Biochemist: What surface does the binder cover on our target, a DUF2384 domain-containing protein from Chitinophaga? Here are the sequences.

Target: MNASPVKGKSGKEEREKSFVKKGGGDLLDSFESILGLQTIMFTEKEKIVKRGISKEQLAAIKEVFEFDYNTLSDLLAVTDRTLHLKKGKETFSMIVSDRIMALVELYSYGYAVFGDKDLFHTWMKSPNRALGGRMPLEVIETHPGLLEVRSLIRKVRKGV

Starting minibinder, 87 residues: MSQEEATEENEEDYNELLNKKYGKKYKKLKKELKKAKNKKDKKKIEKEIFEVINDFVHMDRVLLSNFYPEEEAEKRVKEQYKEFIKA

In silico complex, binder last:
């Protein structure tokens, strides 16, 4: 959810409300904004990635999707040390932020399609015949693998 | 652990989660159906029960297809459906 102007002002903010809230760290800091990200236009996601995702945004993402830092380290291809050196509003590089965005998109989609976080997490951690017996969680460490896992999630949806 | 034992363990985990999620909802709706007095409310609740059963069957098929070819998965889905509606 995009935040409306939270400063209690409504005057000249009418023409700017979409810019300020989209560009700040306001997105990716709450359960609703994180779970809703898969429905956001690519231009907004691109702006977030180019500004860099902050450590506190990553912490919110970690909480929503129930990652531990060891899992994030593997998925983002960075060391635990690199993850812990960032503080508060400090941002990750564009490359790492792009990976974080890809994970949020995948997990928000998975939560929505499976309708239950525990079912989705169990599916992500189970060997899968369509992946040659590998777990989706280990396959998404690469971009081609992430795309394949997203395709599998789409097939979980009811109907054709 | 052998591949067959790992598959059975994961399938049991899925079964537990599916029954927790869909079984609870199914039982709640069955109780509501018994309390319904008019035909319109009964039809609405019956539709919701049908949808819960379909959701269970669909997700069970998806998860079992991780471990089994389609024909084997369908066989197991049919048996698990029978157990699900008994609860």
């Amino acid at each position: 959810m995009n935040a409306s102007p939270v400063k209690g002002k409504s005057g000249k903010e009418e023409r700017e409300k979409s810019f300020v809230k989209k560009g700040g760290g306001d997105l990716l800091d709450s359960f609703e904004s994180i779970l809703g990200l898969q429905t956001i236009m690519f231009t907004e996601k691109e702006k977030i990635v180019k500004r860099g995702i902050s450590k506190e945004q990553l912490a919110a993402i970690k909480e929503v999707f129930e990652f531990d830092y060891n899992t994030l380290s593997d998925l983002l291809a960075v060391t635990d040390r690199t993850l812990h050196l960032k503080k508060g509003k400090e941002t990750f590089s564009m490359i790492v932020s792009d990976r974080i965005m890809a994970l949020v998109e995948l997990y928000s989609y998975g939560y929505a399609v499976f309708g239950d976080k525990d079912l989705f997490h169990t599916w992500m951690k189970s060997p899968n015949r369509a992946l040659g017996g590998r777990m989706p969680l280990e396959v998404i460490e690469t971009h081609p693998g992430l795309l394949e896992v997203r395709s599998l999630i789409r097939k979980v949806r009811k109907g054709v | 652990m052998s591949q067959e034992e790992a598959t059975e363990e994961n399938e049991e985990d899925y079964n537990e989660l599916l029954n927790k999620k869909y079984g609870k909802k199914y039982k709640k709706l069955k109780k509501e159906l018994k309390k319904a007095k008019n035909k319109k409310d009964k039809k609405k609740i019956e539709k919701e029960i049908f949808e819960v059963i379909n959701d269970f069957v669909h997700m069970d098929r998806v998860l079992l297809s991780n471990f089994y070819p389609e024909e084997e998965a369908e066989k197991r889905v049919k048996e698990q459906y029978k157990e699900f509606i008994k609860a």

Structural biologist: It covers a patch of helices and loops. The binder's first helix lies along target G115 to S126, and its second reaches F114, V156, K158 and the loop carrying N128 and R129. Every residue I mention above 100 is the target's; the rest are the binder's. Structures and binding changes alike are computed, with no measurement to confirm them.

Biochemist: Call the best design so far the parent. Is the L17D, L18Y, H58E mutant a tighter or looser binder?

Structural biologist: Far looser, by prediction, with no reliable docking. In the parent, L17 rests against D118, L119 and T122, L18 grazes L119, and H58 hydrogen-bonds to the V156 backbone. Putting an aspartate beside D118 plausibly trades packing for repulsion, but any of the mutations could contribute.

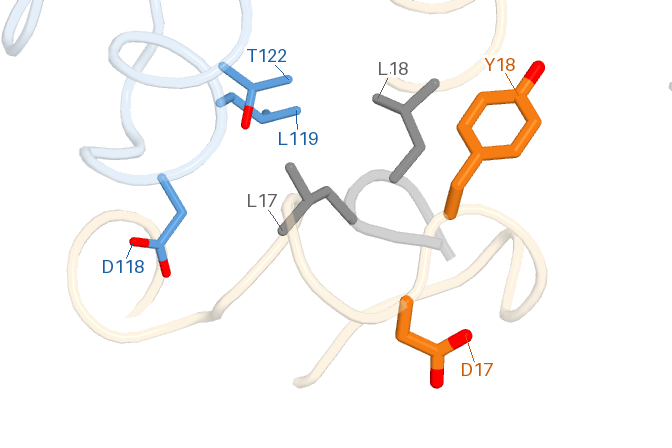
L17D and L18Y overlaid on the parent's pose near D118, L119 and T122, with old side chains gray, new ones orange and target residues blue. These views use one predicted model apiece and draw its polar contacts as dashes; only those that persist from model to model count as bonds in the text.

Biochemist: True or false: with V62T, the binder no longer binds as well as its parent.

Structural biologist: True, it is predicted to bind far less well, and has no convincing pose. V62, in the second helix, packs against V156. Threonine keeps the shape but swaps a methyl for a hydroxyl, so this spot seems to need a nonpolar partner.

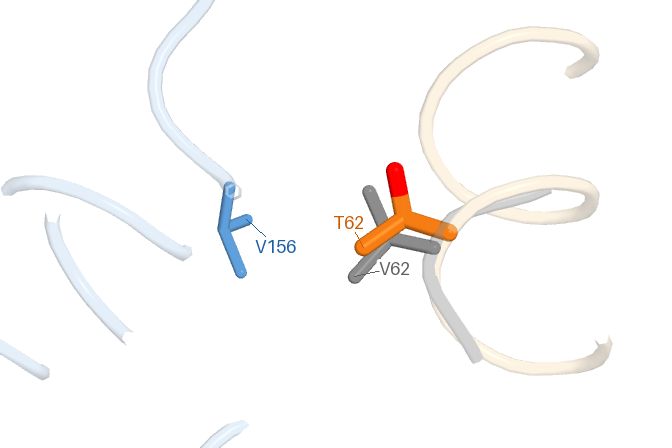
V62T beside target V156.

Biochemist: Any binding benefit from P69E?

Structural biologist: No predicted benefit, and no harm. This loop proline leans on R129, and glutamate forms a salt bridge there instead. The charge pair may only repay the lost packing. The parent stays.

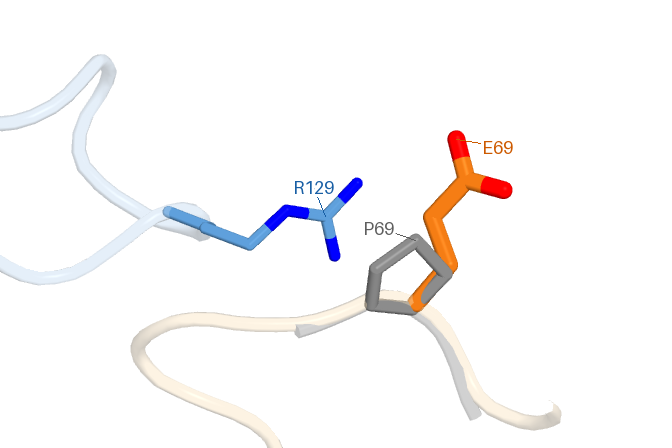
P69E beside target R129.

Biochemist: In which direction do Y14F and F67L push binding?

Structural biologist: Sharply upward in the prediction, making this the new parent. In the first helix, F14 keeps tyrosine's packing on T122 and W123, and rests against S126 instead of hydrogen-bonding to it. In the second, F67 lies on S126, whereas the smaller leucine just brushes P127 and R129. The helices may fit better with less bulk, though I can't divide the credit.

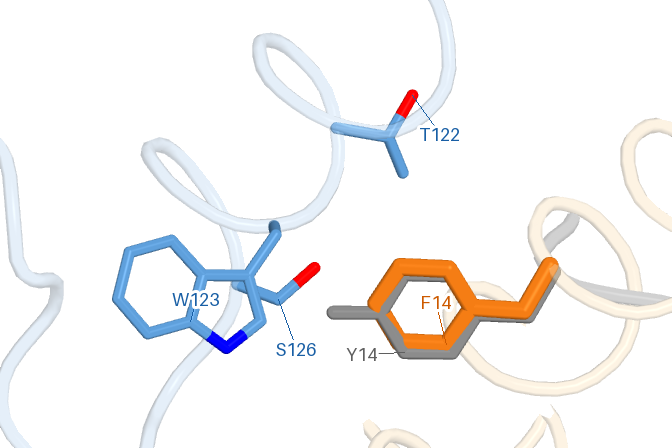
Y14F with target T122, W123 and S126.

Biochemist: Does L63M weaken binding?

Structural biologist: No, it is predicted to strengthen it, and we carry it forward. L63, in the second helix, touches W123; the longer, flexible methionine also reaches T122 and S126, probably filling the space better. Its neighbours adjust: F14 leaves W123 and S126 for L119, L17 loses T122, and N10 gains a hydrogen bond to S126.

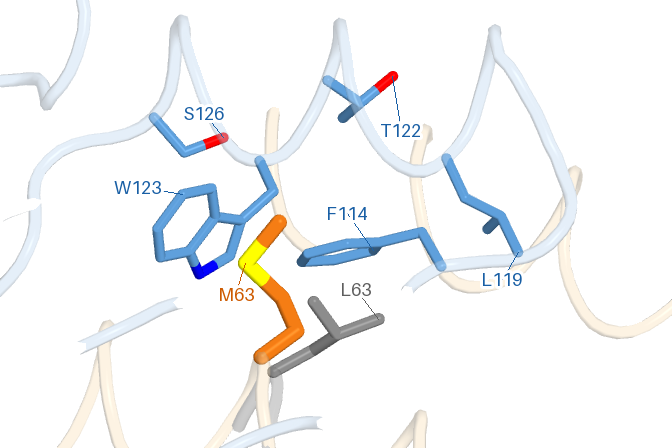
L63M among target F114, L119, T122, W123 and S126.

Biochemist: Is the Y68F, P69E mutant tighter or looser?

Structural biologist: Looser in the model, so neither is kept. Either ring at loop position 68 only skims R129, while E69 both packs against it and forms a salt bridge. Those contacts don't explain the decline.

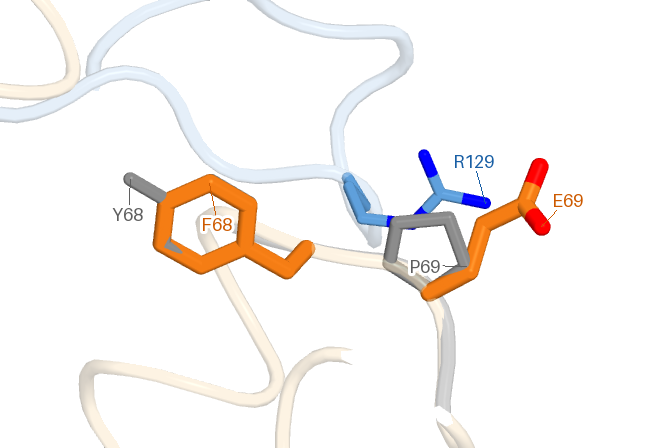
P69E and Y68F near target R129.

Biochemist: True or false: N10S, F50Q and I85L together leave it binding less well.

Structural biologist: True, as predicted. Serine preserves asparagine's hydrogen bond and packing with S126, though M63 loses T122. Positions 50 and 85, in the second and third helices, have no lasting target contact. Replacing a hydrophobic phenylalanine might unsettle the binder's own fold, but that is a guess.

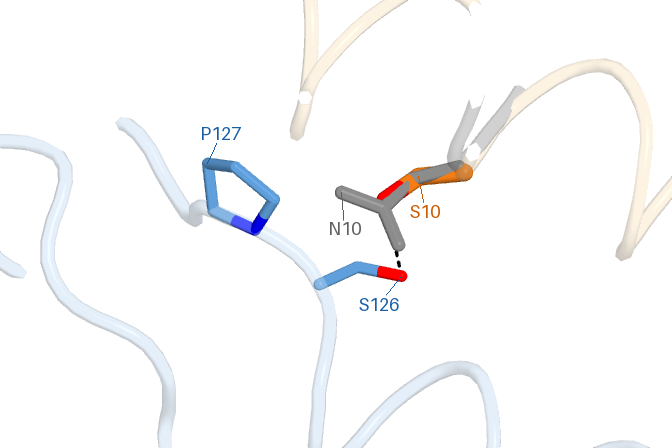
N10S near target S126 and P127, with the parent overlaid on the mutant's pose.

Biochemist: Any benefit from Q3Y, N10S and P69E?

Structural biologist: Yes, a predicted benefit, and this becomes the parent. Q3, early in the first helix, has no stable contact, whereas tyrosine lies against P127 and G133. S10 retains the bond to S126, and E69 hardly meets R129. Aromatic rings pack well on proline, so Y3 is a plausible source of the gain, though it isn't tested alone.

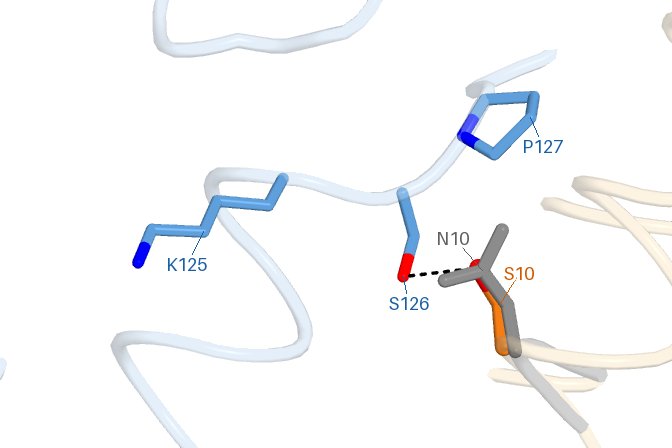
N10S with target K125, S126 and P127.

Biochemist: Which way do T7L, S65T and Y68F push binding?

Structural biologist: Nowhere; predicted binding stays about level, and we keep the parent. Leucine at 7 turns a glancing contact with P127 into real packing, but S10 stops packing on S126, perhaps offsetting it. Positions 65 and 68 remain at the fringe of R129.

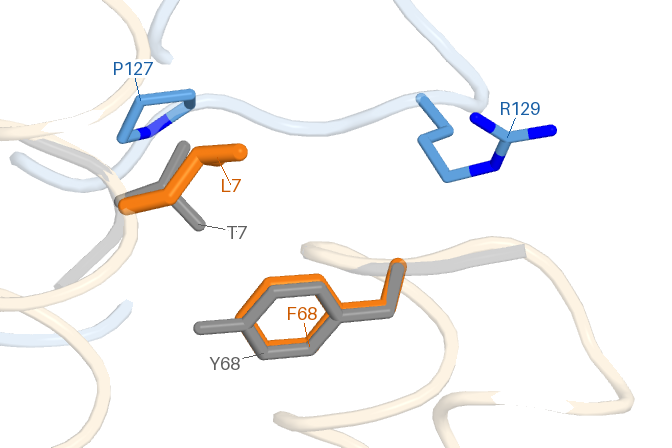
T7L and Y68F with target P127 and R129.

Biochemist: Do A6D, K21A and V57I weaken binding?

Structural biologist: Yes, greatly, in the prediction. A6 sits against P127, which aspartate scarcely reaches. Alanine at 21 still touches D116, but lacks lysine's hydrogen bond to the G115 backbone and its positive charge. Position 57 stays off the target. Y3 also lets go and S10 loses its hydrogen bond, so the first helix seems loosened at both ends, despite a new E69 salt bridge to R129.

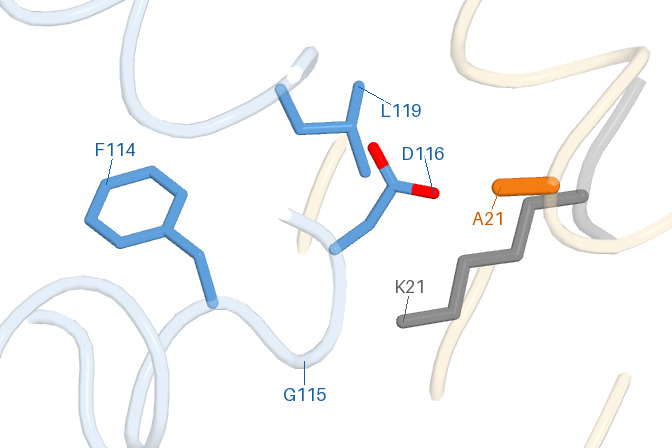
K21A near target F114, G115, D116 and L119.

Biochemist: Is the R61A, Y68S mutant tighter or looser?

Structural biologist: Much looser by prediction, with no dependable pose. In the parent, R61 in the second helix makes no persistent target contact and Y68 only grazes R129, so the contacts don't account for it. These residues may support the binder's own shape.

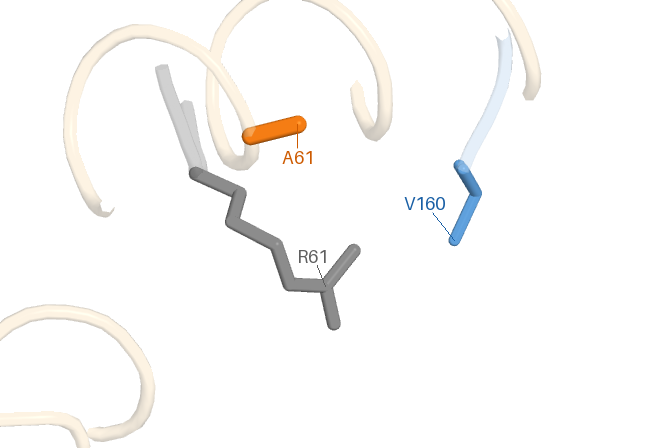
R61A overlaid on the parent's pose, with target V160.

Biochemist: True or false: L18A leaves it binding less well.

Structural biologist: True, computed binding falls. L18, in the first helix, packs against L119 in this parent, and alanine is too short to reach. F14 also loses T122, M63 loses S126, and N66 loses a hydrogen bond to W123, although E69 pairs with R129. The leucine apparently helps seat the wider interface.

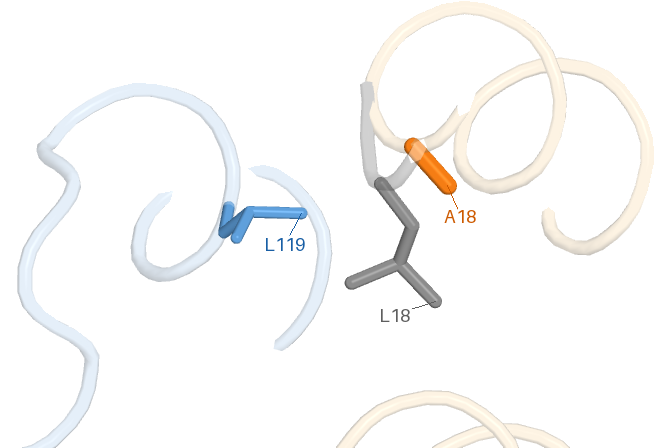
L18A beside target L119.

Biochemist: Any benefit from S10F and N54G?

Structural biologist: None. They are a large predicted liability, and the pose becomes uncertain. Phenylalanine cannot make serine's hydrogen bond to S126 and may crowd that spot. N54 has no regular target contact, but glycine could destabilize the second helix. Either might be responsible.

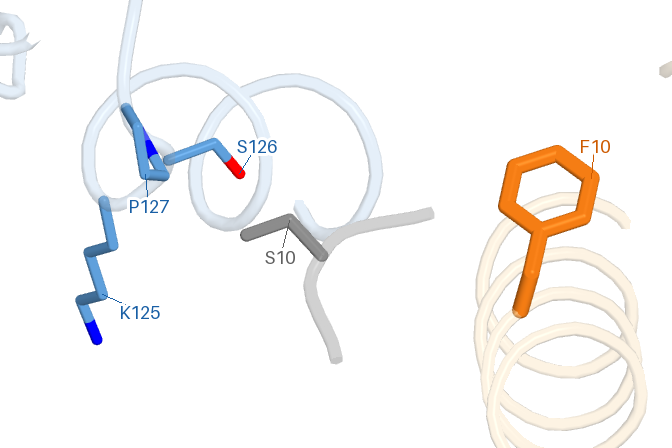
S10F overlaid on the parent's pose near target K125, S126 and P127.

Biochemist: In which direction do K21D and N66L push binding?

Structural biologist: Steeply downward, the prediction says, with no trustworthy complex. The parent's N66, late in the second helix, hydrogen-bonds to W123 and N128, and its backbone bonds to that of R129. Leucine has no polar side chain to offer. Aspartate at 21 would give up the G115 bond and face D116 with a like charge. Both look costly.

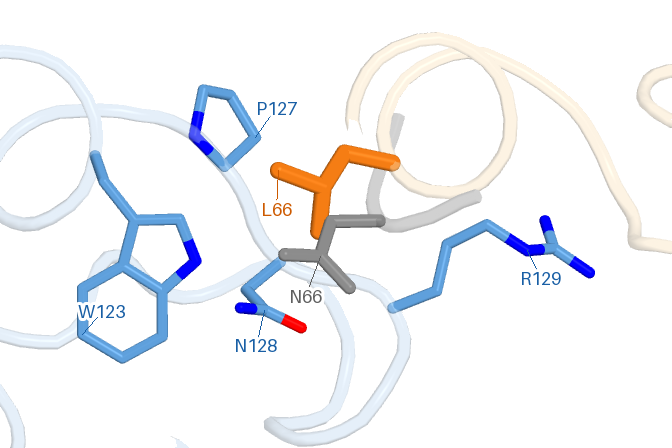
N66L overlaid on the parent's pose among target W123, P127, N128 and R129.

Biochemist: Do M63L and L67Y weaken binding?

Structural biologist: Yes, the predicted loss is large. Methionine's packing on T122, W123 and S126 gives way to light contact with F114, L119 and W123. Tyrosine at 67 exchanges packing on P127 for a hydrogen bond to S126, and F14 shifts from L119 back to W123 and S126. Undoing L63M probably explains part of it, and the bulky ring may add to that.

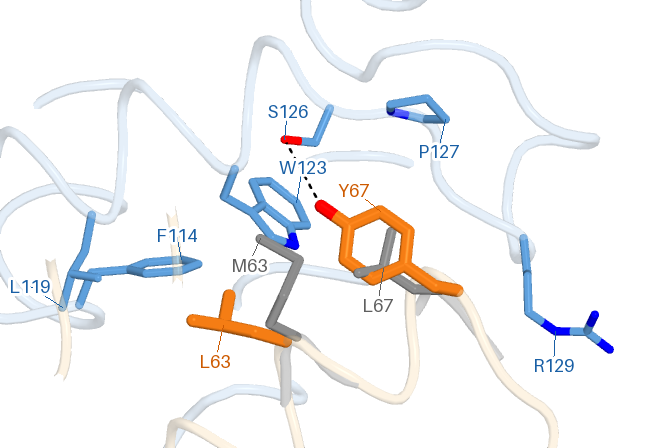
M63L and L67Y near target W123, S126 and P127, with the parent overlaid on the mutant's pose.

Biochemist: Is the S10R, F14L, Y68Q mutant tighter or looser?

Structural biologist: It is predicted to be far looser, and finds no clear docking position. Arginine may be too long for serine's place against S126, and leucine may cover L119 and T122 less well than F14's ring. Y68, marginal at R129, also loses its ring. I can't separate these effects.

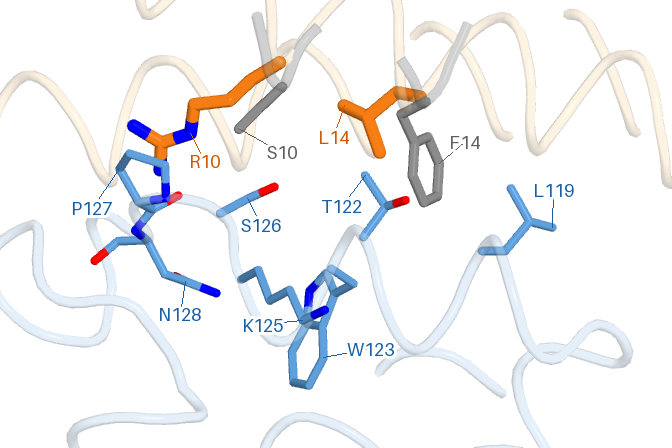
S10R and F14L overlaid on the parent's pose near target L119, T122 and S126.

Biochemist: True or false: with S10A, L67F and E69P, it no longer matches the parent.

Structural biologist: True, modelled binding is much weaker. Alanine touches S126 but cannot hydrogen-bond to it. F67 only brushes S126, P127 and R129, where leucine packs on P127, and P69 settles against R129. M63 loses S126, and F14 again moves from L119 to W123 and S126. That shift accompanies both rings at 67, suggesting that bulk there rearranges the interface.

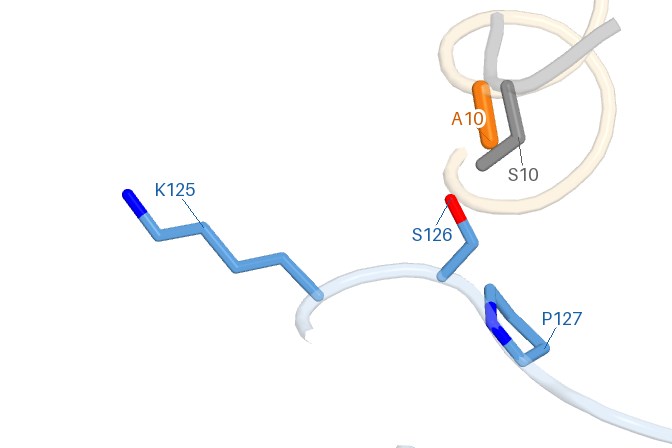
S10A near target K125, S126 and P127.

Biochemist: Any benefit from R61T and M63Q?

Structural biologist: None; I see a large predicted loss and no credible pose. Glutamine is about as long as methionine, but would put a polar amide against T122, W123 and S126. R61 is also replaced, as in an earlier mutant that fails to dock, so position 63 can't take all the blame.

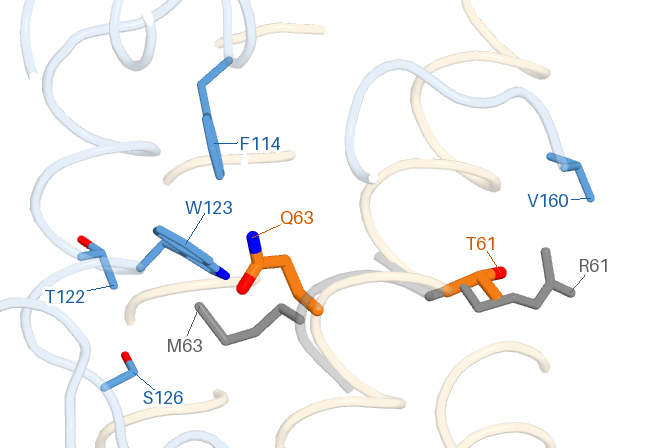
M63Q and R61T overlaid on the parent's pose, with target T122, W123, S126 and V160.

Biochemist: Which design comes out best overall?

Structural biologist: The one carrying Q3Y, N10S, Y14F, L63M, F67L and P69E. It has a confidently modelled interface and is predicted to bind far better than the start.

Final sequence: MSYEEATEESEEDFNELLNKKYGKKYKKLKKELKKAKNKKDKKKIEKEIFEVINDFVHMDRVMLSNLYEEEEAEKRVKEQYKEFIKA

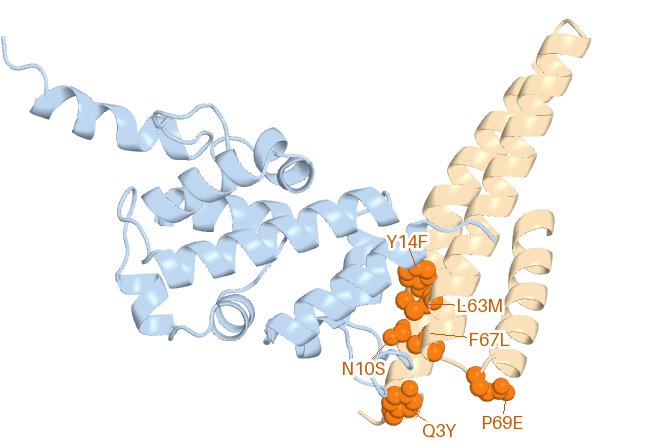
The final complex, with the target pale blue, the binder pale orange and side chains that differ from the start shown as orange spheres.

Biochemist: So what does this target want from a binder?

Structural biologist: The predictions favor a nonpolar centre: leucine at 18 against L119, valine at 62 against V156, and methionine at 63 across T122, W123 and S126. Single mutations support those choices. The best design also has F14 and L17 on L119, M59 on F114 and V156, and Y3, A6 and L67 around P127, though their individual contributions are less certain.

Around that centre, they favor hydrogen-bonding side chains: serine or asparagine at 10 for S126, lysine at 21 for G115, histidine at 58 for V156, and asparagine at 66 for W123 and N128. A salt bridge from 69 to R129 brings no predicted gain by itself.

They argue against polar replacements in the centre, shortening 18, acids facing D116 or D118, and bulky residues at 10 or 67, although much of that evidence comes from combined mutations. Even R61, with no lasting hold on the target, looks safer left alone.